The surface covered by this nanobody lay on a bacterial four helix bundle protein, across two helical stretches and the loops adjoining them. All structures and binding effects described here were computed, and none was measured.

Target sequence: MGNYKKLDVYNLAHELTINIYKITRCFPDDEKFSLVSQLRRASLSIPTNIAEGSGQLSKVNYIRFLGIARGSSFEVEYLLKLSKDFGYLNEEYYKQLNQQNESILRMLNGLIKSLKG

Starting nanobody sequence: QVQLQESGGGLVQPGGSLRLSCAASGFTSNFYVMSWVRQAPGEGREWVSGIHSGNGYRDYADSVKGRFTIARDNVKNTLYLLMDSLKSDDTAVYYCAKKVFVFIDGNLEVKESWGQGTQVTVSS

The predicted pose of the binder on its target:
Amino acid sequence: MGNYKKLDVYNLAHELTINIYKITRCFPDDEKFSLVSQLRRASLSIPTNIAEGSGQLSKVNYIRFLGIARGSSFEVEYLLKLSKDFGYLNEEYYKQLNQQNESILRMLNGLIKSLKG
Amino acid sequence: QVQLQESGGGLVQPGGSLRLSCAASGFTSNFYVMSWVRQAPGEGREWVSGIHSGNGYRDYADSVKGRFTIARDNVKNTLYLLMDSLKSDDTAVYYCAKKVFVFIDGNLEVKESWGQGTQVTVSS
């Protein structure tokens, strides 16, 4: 626990959050308080819950916050797919963002496993 | 480097129509947004309309909805703004802008280019 800034999963989640904030600037204005808001919130939730979990006093609480981050990664997966299906993202950019998110999910699973064992 | 050149501005009476053109050249990308932005004398810039590279999704500011139409010609690489029912408060310099989104080592970068502007004056 402690130095979350050195975790690869935190840094990739931070990068994904920044990418999502940038790309959603080009989404239609009528999505500003709906899809854009939800996608930004879900992506932001990943690195913030990793950071909060690393500040917990027990491994059980750390794992609980990593579970919340993991849940937010699944939410991002769905919202990215919806964004592609609406045509707000083309296939190439959806694929790159989704691959970043899948890497985060794998790293979260690995970190949770390591803390349990 | 993206270069943008606007044309088609001029003087028109209220209720009239005008078509602006924006010829784009230089760097190409399959993911971009092109926009019209206007600036009236003594005021800040106001986004007017945008069109997205993918499905051609179009968006308009409330102040111009139903009066302005944005379109693009991908063969000529040209963006248009058809302005109908012009009002005196549409008087402004109209700029064409292009935002290109590029992944570089996992980071999404936004590169923005602006044209020189074309004057539209609506006066009786």
């Amino acid at each position: 626990m402690g130095n979350y800034k050195k975790l690869d999963v935190y840094n990739l989640a931070h990068e994904l959050t920044i990418n999502i904030y940038k790309i959603t600037r080009c989404f239609p204005d009528d999505e500003k308080f709906s899809l854009v808001s939800q996608l930004r919130r879900a992506s932001l939730s990943i690195p913030t819950n990793i950071a909060e979990g690393s500040g917990q006093l027990s491994k059980v609480n750390y794992i609980r916050f990593l579970g919340i981050a993991r849940g937010s990664s699944f939410e991002v997966e769905y919202l990215l797919k919806l964004s592609k299906d609406f045509g707000y993202l083309n296939e190439e950019y959806y694929k790159q963002l989704n691959q970043q998110n899948e890497s985060i999910l794998r790293m979260l699973n690995g970190l949770i496993k390591s803390l349990k064992g | 480097q993206v270069q943008l050149q606007e044309s088609g501005g001029g003087l028109v009476q209220p209720g009239g129509s005008l078509r602006l053109s924006c010829a784009a050249s230089g760097f190409t990308s399959n993911f971009y947004v092109m926009s019209w932005v206007r600036q009236a004398p003594g005021e800040g810039r106001e986004w007017v309309s945008g069109i997205h590279s993918g499905n051609g999704y179009r968006d308009y500011a409330d102040s111009v909805k139903g009066r302005f139409t944005i379109a693009r010609d991908n063969v000529k690489n040209t963006l248009y703004l058809l302005m109908d029912s012009l009002k005196s408060d549409d008087t402004a310099v109209y700029y064409c802008a292009k935002k290109v989104f590029v992944f570089i080592d996992g980071n999404l970068e936004v590169k923005e280019s602006w044209g020189q502007g074309t004057q539209v004056t609506v006066s009786s």

Residue numbers run sequentially along each chain and do not follow an antibody numbering scheme. Every substitution was made in the nanobody, each time on the best design so far.

The first design changed F to L at position 103, in CDR3, where the phenylalanine ring rested against the target's Y93, Q96 and L97. It ranked far worse than the starting design. No reliable model of the complex emerged, so there were no new contacts to inspect. With the rest of the interface as it stood, the smaller leucine apparently could not stand in for the ring.

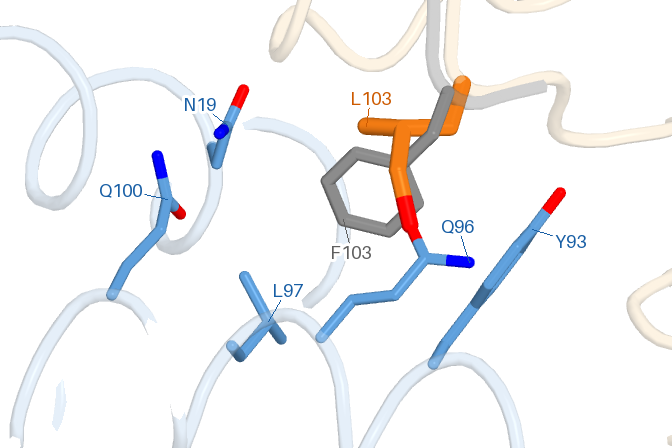
F to L at position 103, with the old side chain in gray, the new one in orange, and target residues N19, Y93, Q96, L97 and Q100 in blue. Each close-up shows one of several predicted models, with close polar atoms joined by dashes; some don't hold up in repeat predictions, and the text doesn't count them.

The same phenylalanine, lying on the target's Y93, Q96 and L97, was next changed from F to Y at position 103. Predicted binding was far weaker, and again the nanobody could not be placed with confidence. Tyrosine adds only a hydroxyl, so one possible reading is that a polar tip was hard to accommodate near the target's L97.

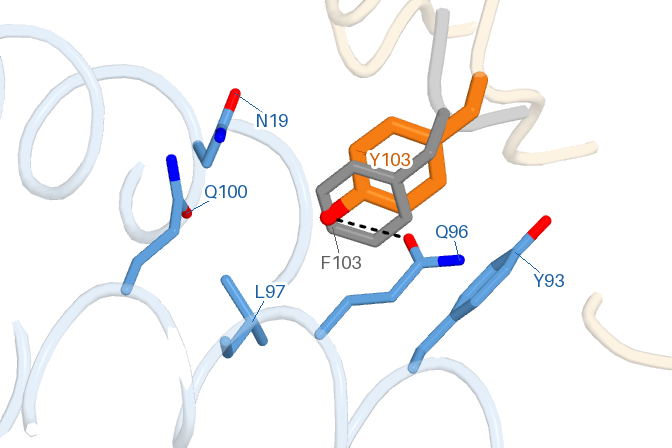
F to Y at position 103, beside target residues N19, Y93, Q96, L97 and Q100.

In CDR2, H to R at position 52 replaced a histidine that touched the target's C26 and hydrogen bonded to its backbone. Predicted binding was essentially unchanged, and the starting design was retained. The arginine lay against the target's P28 instead, which suggests an exchange of one modest interaction for another of similar worth.

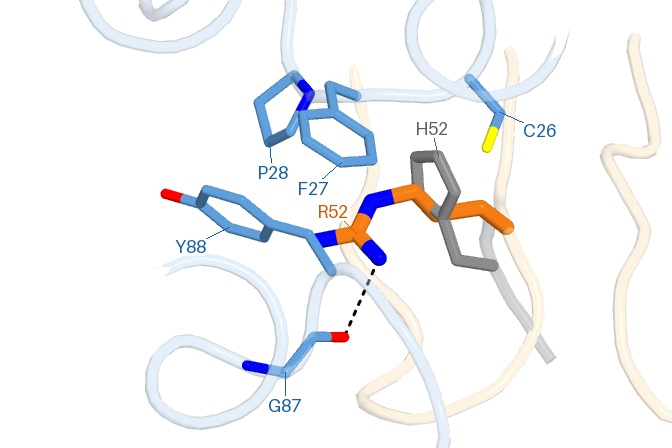
H to R at position 52, with the target's C26, F27, P28, G87 and Y88.

F to W at position 103 enlarged the CDR3 ring that sat on the target's Y93, Q96 and L97. This design was a poorer predicted binder than the start. The tryptophan kept Q96 and L97, reached N19 and Q100, and hydrogen bonded to Q96, but it no longer lay against Y93. The nanobody's N107 also lost its backbone hydrogen bond to the target's E15, so the bulkier ring may have made room for itself by displacing the loop.

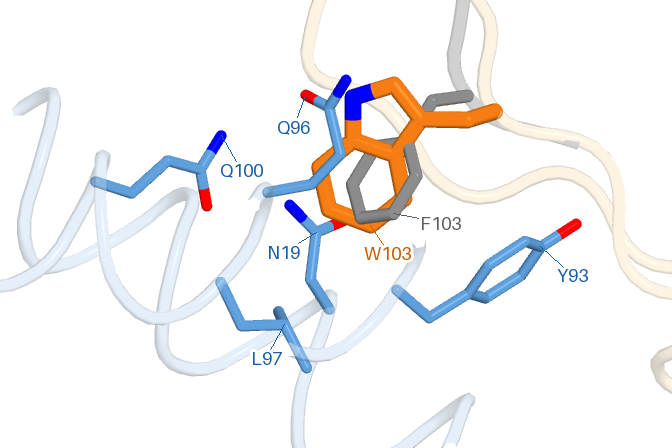
F to W at position 103, among target residues N19, Y93, Q96, L97 and Q100.

Further along CDR3 came N to L at position 107, where the asparagine had used its backbone to hydrogen bond to the target's E15. Predicted binding improved, and this became the best design so far. In place of that bond, the leucine made a packing contact with E15. Glutamate has two methylene groups beneath its charge, and these probably offered a nonpolar side chain a useful resting place.

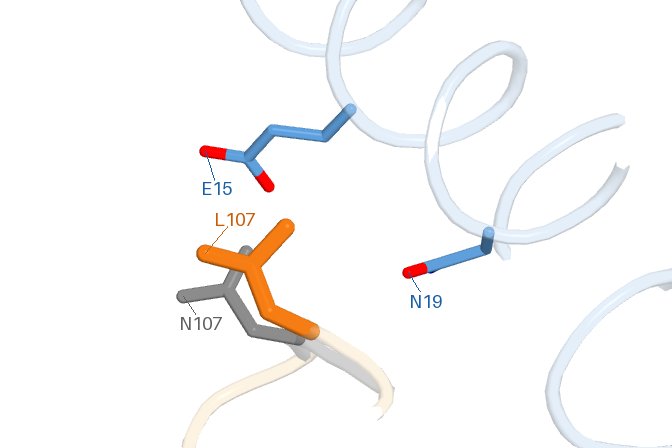
N to L at position 107, next to the target's E15 and N19.

With L107 in place, the next design combined N to D at position 30 in CDR1, D to P at position 59 in CDR2, and F to L at position 101 in CDR3. N30 had only grazed the target's N90, and D59 its D29, whereas F101 covered the target's I23 and C26 and made a backbone hydrogen bond to Y93. The combination ranked worse and was dropped. The new aspartate hydrogen bonded to N90, the proline made no lasting contact, and L101 kept I23 and the bond to Y93 but let go of C26. Elsewhere, L107 reached the target's I18, while the nanobody's V33 came away from C26 and its N55 lost a hydrogen bond to the backbone of the target's F86. Poorer coverage of C26 was a plausible cause, though no single substitution could be blamed.

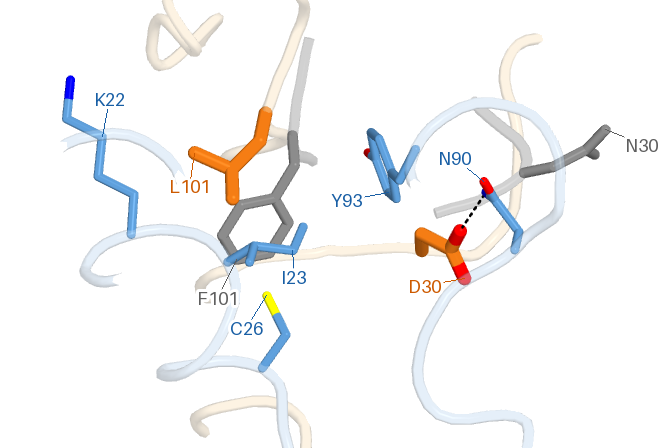
F to L at position 101 and N to D at position 30, with target residues K22, I23, C26, N90 and Y93.

Three CDR3 substitutions then came together: V to I at position 102, F to Y at position 103 and V to Y at position 110. V102 had brushed the target's Y93, F103 had covered its Y93, Q96 and L97, and V110 had leaned on its K22. The set was predicted to destabilize the complex severely, and it yielded no trustworthy binding geometry. Tyrosine at 103 had already had that effect alone and may have sufficed here, so little could be concluded about the other two.

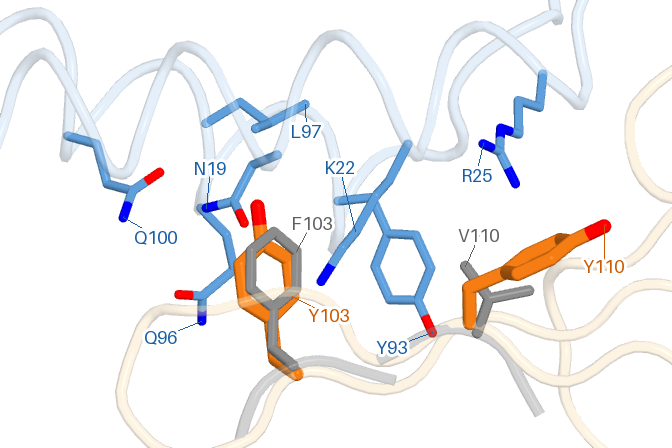
F to Y at position 103 and V to Y at position 110, with target residues including K22, R25, Y93, Q96 and L97.

L to Q at position 108 altered a CDR3 residue that nestled among the target's N19, K22, I23 and Y93, its backbone hydrogen bonded to N19 and K22. Predicted binding was greatly reduced relative to the best design so far, and the modelled arrangement was too uncertain to interpret. The leucine had bridged the two helical stretches, and a glutamine there would probably have had to shed water from its amide without finding good partners in return.

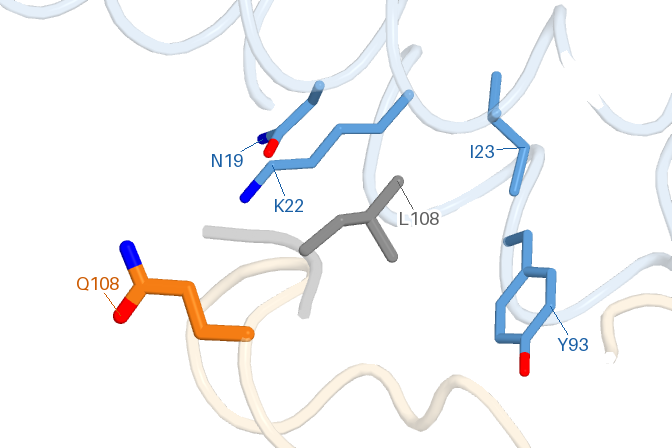
L to Q at position 108, among the target's N19, K22, I23 and Y93.

The following design joined H to R at position 52, F to L at position 103 and L to I at position 108. Beforehand, H52 touched the target's C26 and Y88 and bonded to the C26 backbone, F103 lay on its Y93, Q96 and L97, and L108 sat among its N19, K22, I23 and Y93. The result was a better predicted binder, and all three substitutions were carried forward alongside L107.

R52 now hydrogen bonded to the target backbone at C26 and F27. L103 lay on E92, Y93 and Q96 and made a backbone hydrogen bond to Y93, while I108 preserved both of its backbone bonds and all its packing except with K22. The nanobody's framework residue W47 met the target's D29, and F101 spread onto R25 and Y93, although N55 lost its bond to the F86 backbone. Alone in the starting design, L103 had been very costly and R52 neutral, so their effects evidently depended on their surroundings. Perhaps the loops settled differently with L107 and I108 present, but the gain could not be assigned to one substitution.

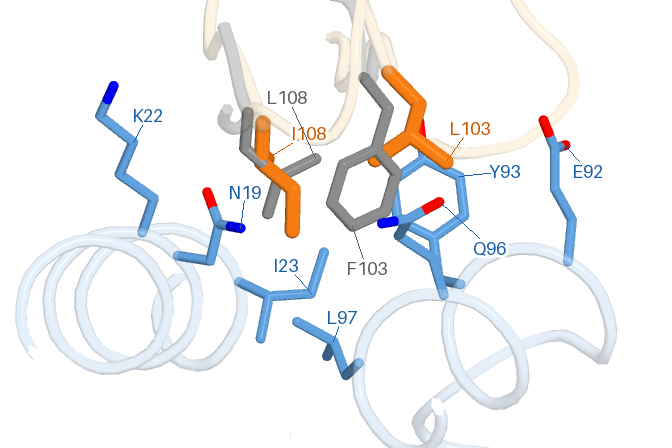
L to I at position 108 and F to L at position 103, with target residues N19, K22, I23, E92, Y93, Q96 and L97.

Y to F at position 57 removed the hydroxyl from a CDR2 ring that rested on the target's P28. The design ranked about level with the best so far and was not kept. Phenylalanine met P28 as the tyrosine had, implying that the hydroxyl contributed little.

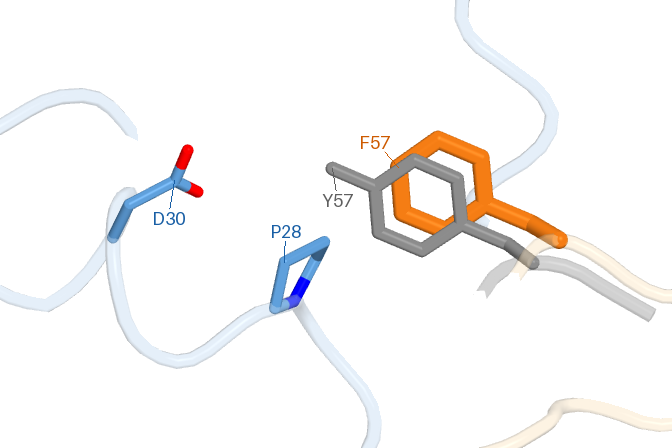
Y to F at position 57, near the target's P28 and D30.

In CDR1, V to L at position 33 lengthened a side chain in contact with the target's C26. Predicted binding was weaker, so valine stayed. The leucine made only glancing contact with R25 and C26, the nanobody's W47 left the target's D29, and its E112 lost a salt bridge with R25. A larger residue making less contact suggested a poor fit in a tight space, with neighbouring parts of the interface nudged apart.

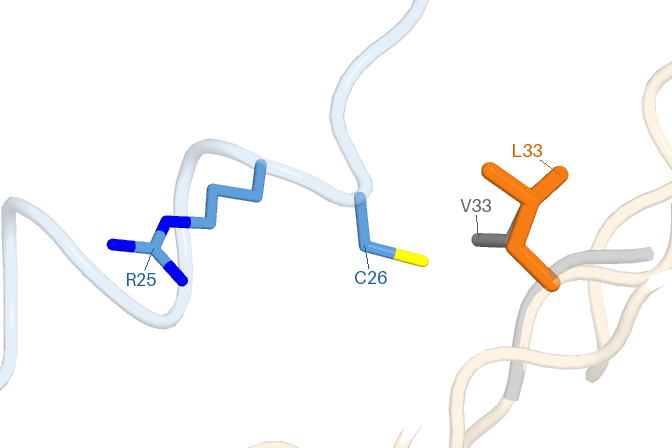
V to L at position 33, beside the target's R25 and C26.

G to D at position 54 put a side chain on a CDR2 residue that had no consistent contact with the target. This substitution was predicted to stabilize the complex, and it was adopted. The aspartate hydrogen bonded to the target's N90. Nearby, R52 gained packing against the target's Y88 and a hydrogen bond to its backbone, and N55 bonded to the backbone of G87. Some contacts went, namely the nanobody's F31 with I23, the packing of F101 on Y93, and the backbone bond from L103 to Y93. The polar network between CDR2 and the target loop seems to have outweighed those losses.

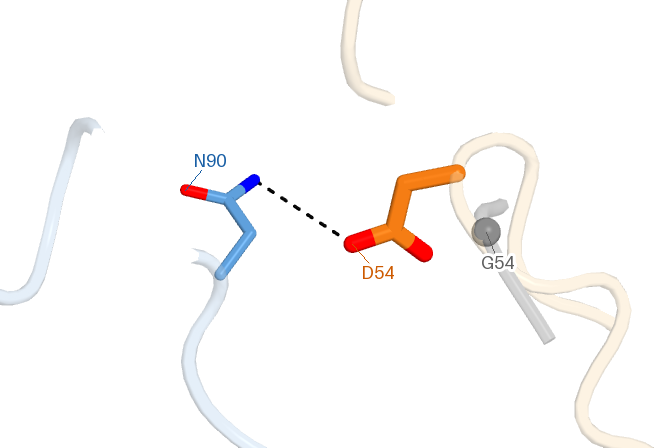
G to D at position 54, with the target's N90.

Next came N to G at position 30, in CDR1, where the asparagine by now had no persistent partner on the target. Predicted binding hardly moved, and the asparagine was retained. Glycine found no partner either, as would be expected of a position at the margin of the interface.

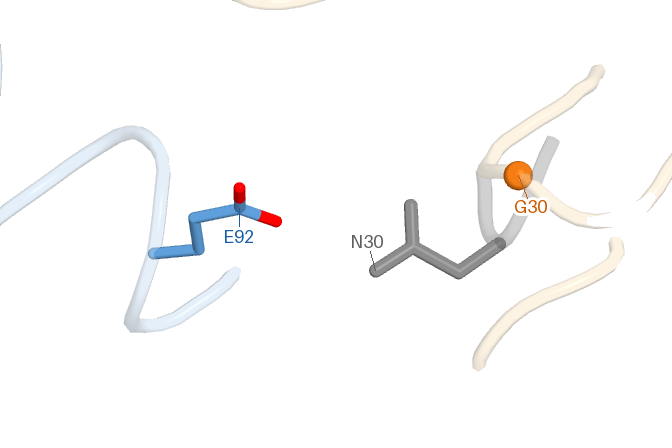
N to G at position 30, with the target's E92.

Y to R at position 57 replaced the CDR2 ring on the target's P28 with a long, positively charged side chain. Predicted binding was stronger, making this the best design so far. The arginine lay against the target's Y88, and a close approach between two negative charges, the nanobody's D59 and the target's D30, disappeared. Arginine's flat guanidinium group often sits well against aromatic rings, and either that contact or the relief of repulsion could have accounted for the gain.

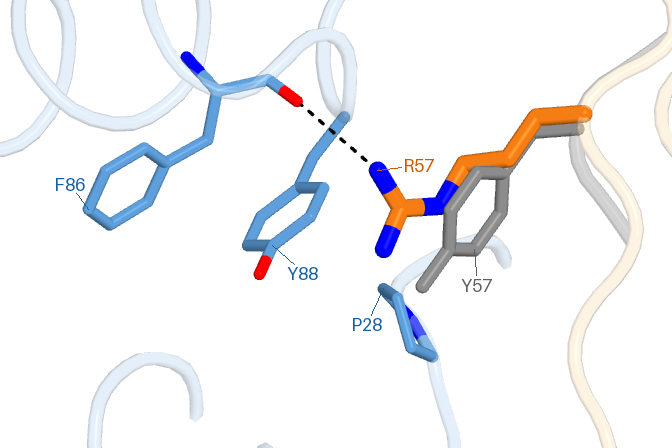
Y to R at position 57, with target residues P28, F86 and Y88.

Back in CDR3, L to H at position 107 replaced the leucine resting on the target's E15. Predicted binding was about the same, and leucine was kept. The histidine maintained the packing and added a hydrogen bond to E15, while the neighbouring I108 reached the target's L97. These extra contacts brought no evident benefit, perhaps because the new bond merely replaced bonds to water.

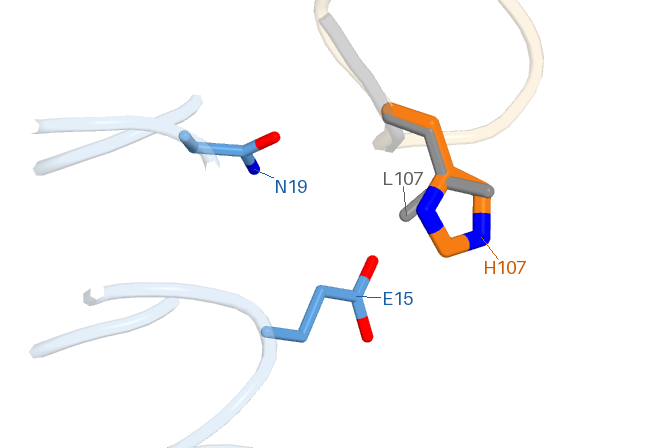
L to H at position 107, beside the target's E15 and N19.

L to I at position 107 exchanged that same leucine on the target's E15 for its isomer, which branches closer to the backbone. The design ranked neither clearly better nor worse and was not carried forward. Isoleucine lost the E15 contact and only skimmed the target's N19. Packing on E15 therefore seemed dispensable by this stage, and the contacts alone did not fully explain leucine's earlier advantage over asparagine.

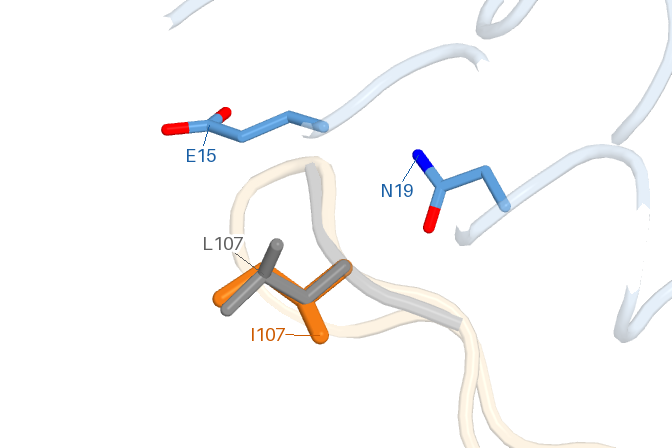
L to I at position 107, beside the target's E15 and N19.

The best design overall was the one that introduced R57, and it also carried R52, D54, L103, L107 and I108. It ranked far better than the starting nanobody, and its interface was predicted with confidence.

Final nanobody sequence: QVQLQESGGGLVQPGGSLRLSCAASGFTSNFYVMSWVRQAPGEGREWVSGIRSDNGRRDYADSVKGRFTIARDNVKNTLYLLMDSLKSDDTAVYYCAKKVFVLIDGLIEVKESWGQGTQVTVSS

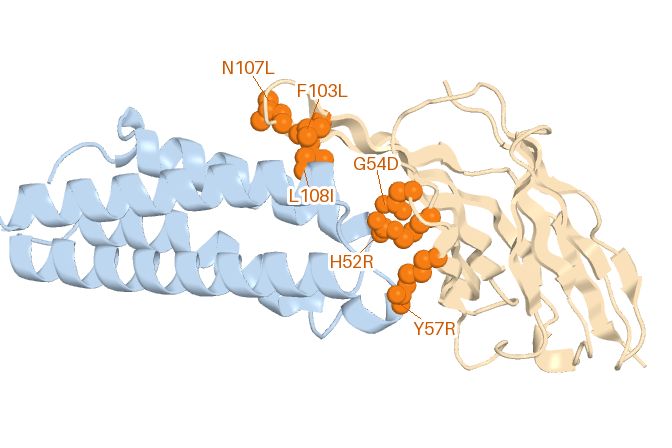
The whole final complex, with the target in pale blue, the nanobody in pale orange, and the side chains that differ from the start as orange spheres.

Taken together, the predictions favored a binder that laid nonpolar side chains over the target's I23, C26 and Y93. The nanobody did this with phenylalanines at 31 and 101, a compact valine at 33, and aliphatic residues at 103 and 108. Leucine at 103 was favored only in the company of R52, L107 and I108, whereas the starting design preferred phenylalanine. Backbone hydrogen bonds from CDR3 to the target's N19, K22, Y93 and Q100 held this patch in place, flanked by salt bridges from the nanobody's E109 and E112 to the target's K22 and R25.

Against the target's loops, the predictions favored a polar CDR2, with arginine at 52 bonding to the backbone, aspartate at 54 meeting N90, and arginine at 57 lying on Y88. Position 107 accepted leucine, histidine or isoleucine about equally, and position 30 could do without a side chain. The changes to avoid, by these predictions, were tyrosine or tryptophan at 103, a polar residue such as glutamine at 108, and the added bulk of leucine at 33.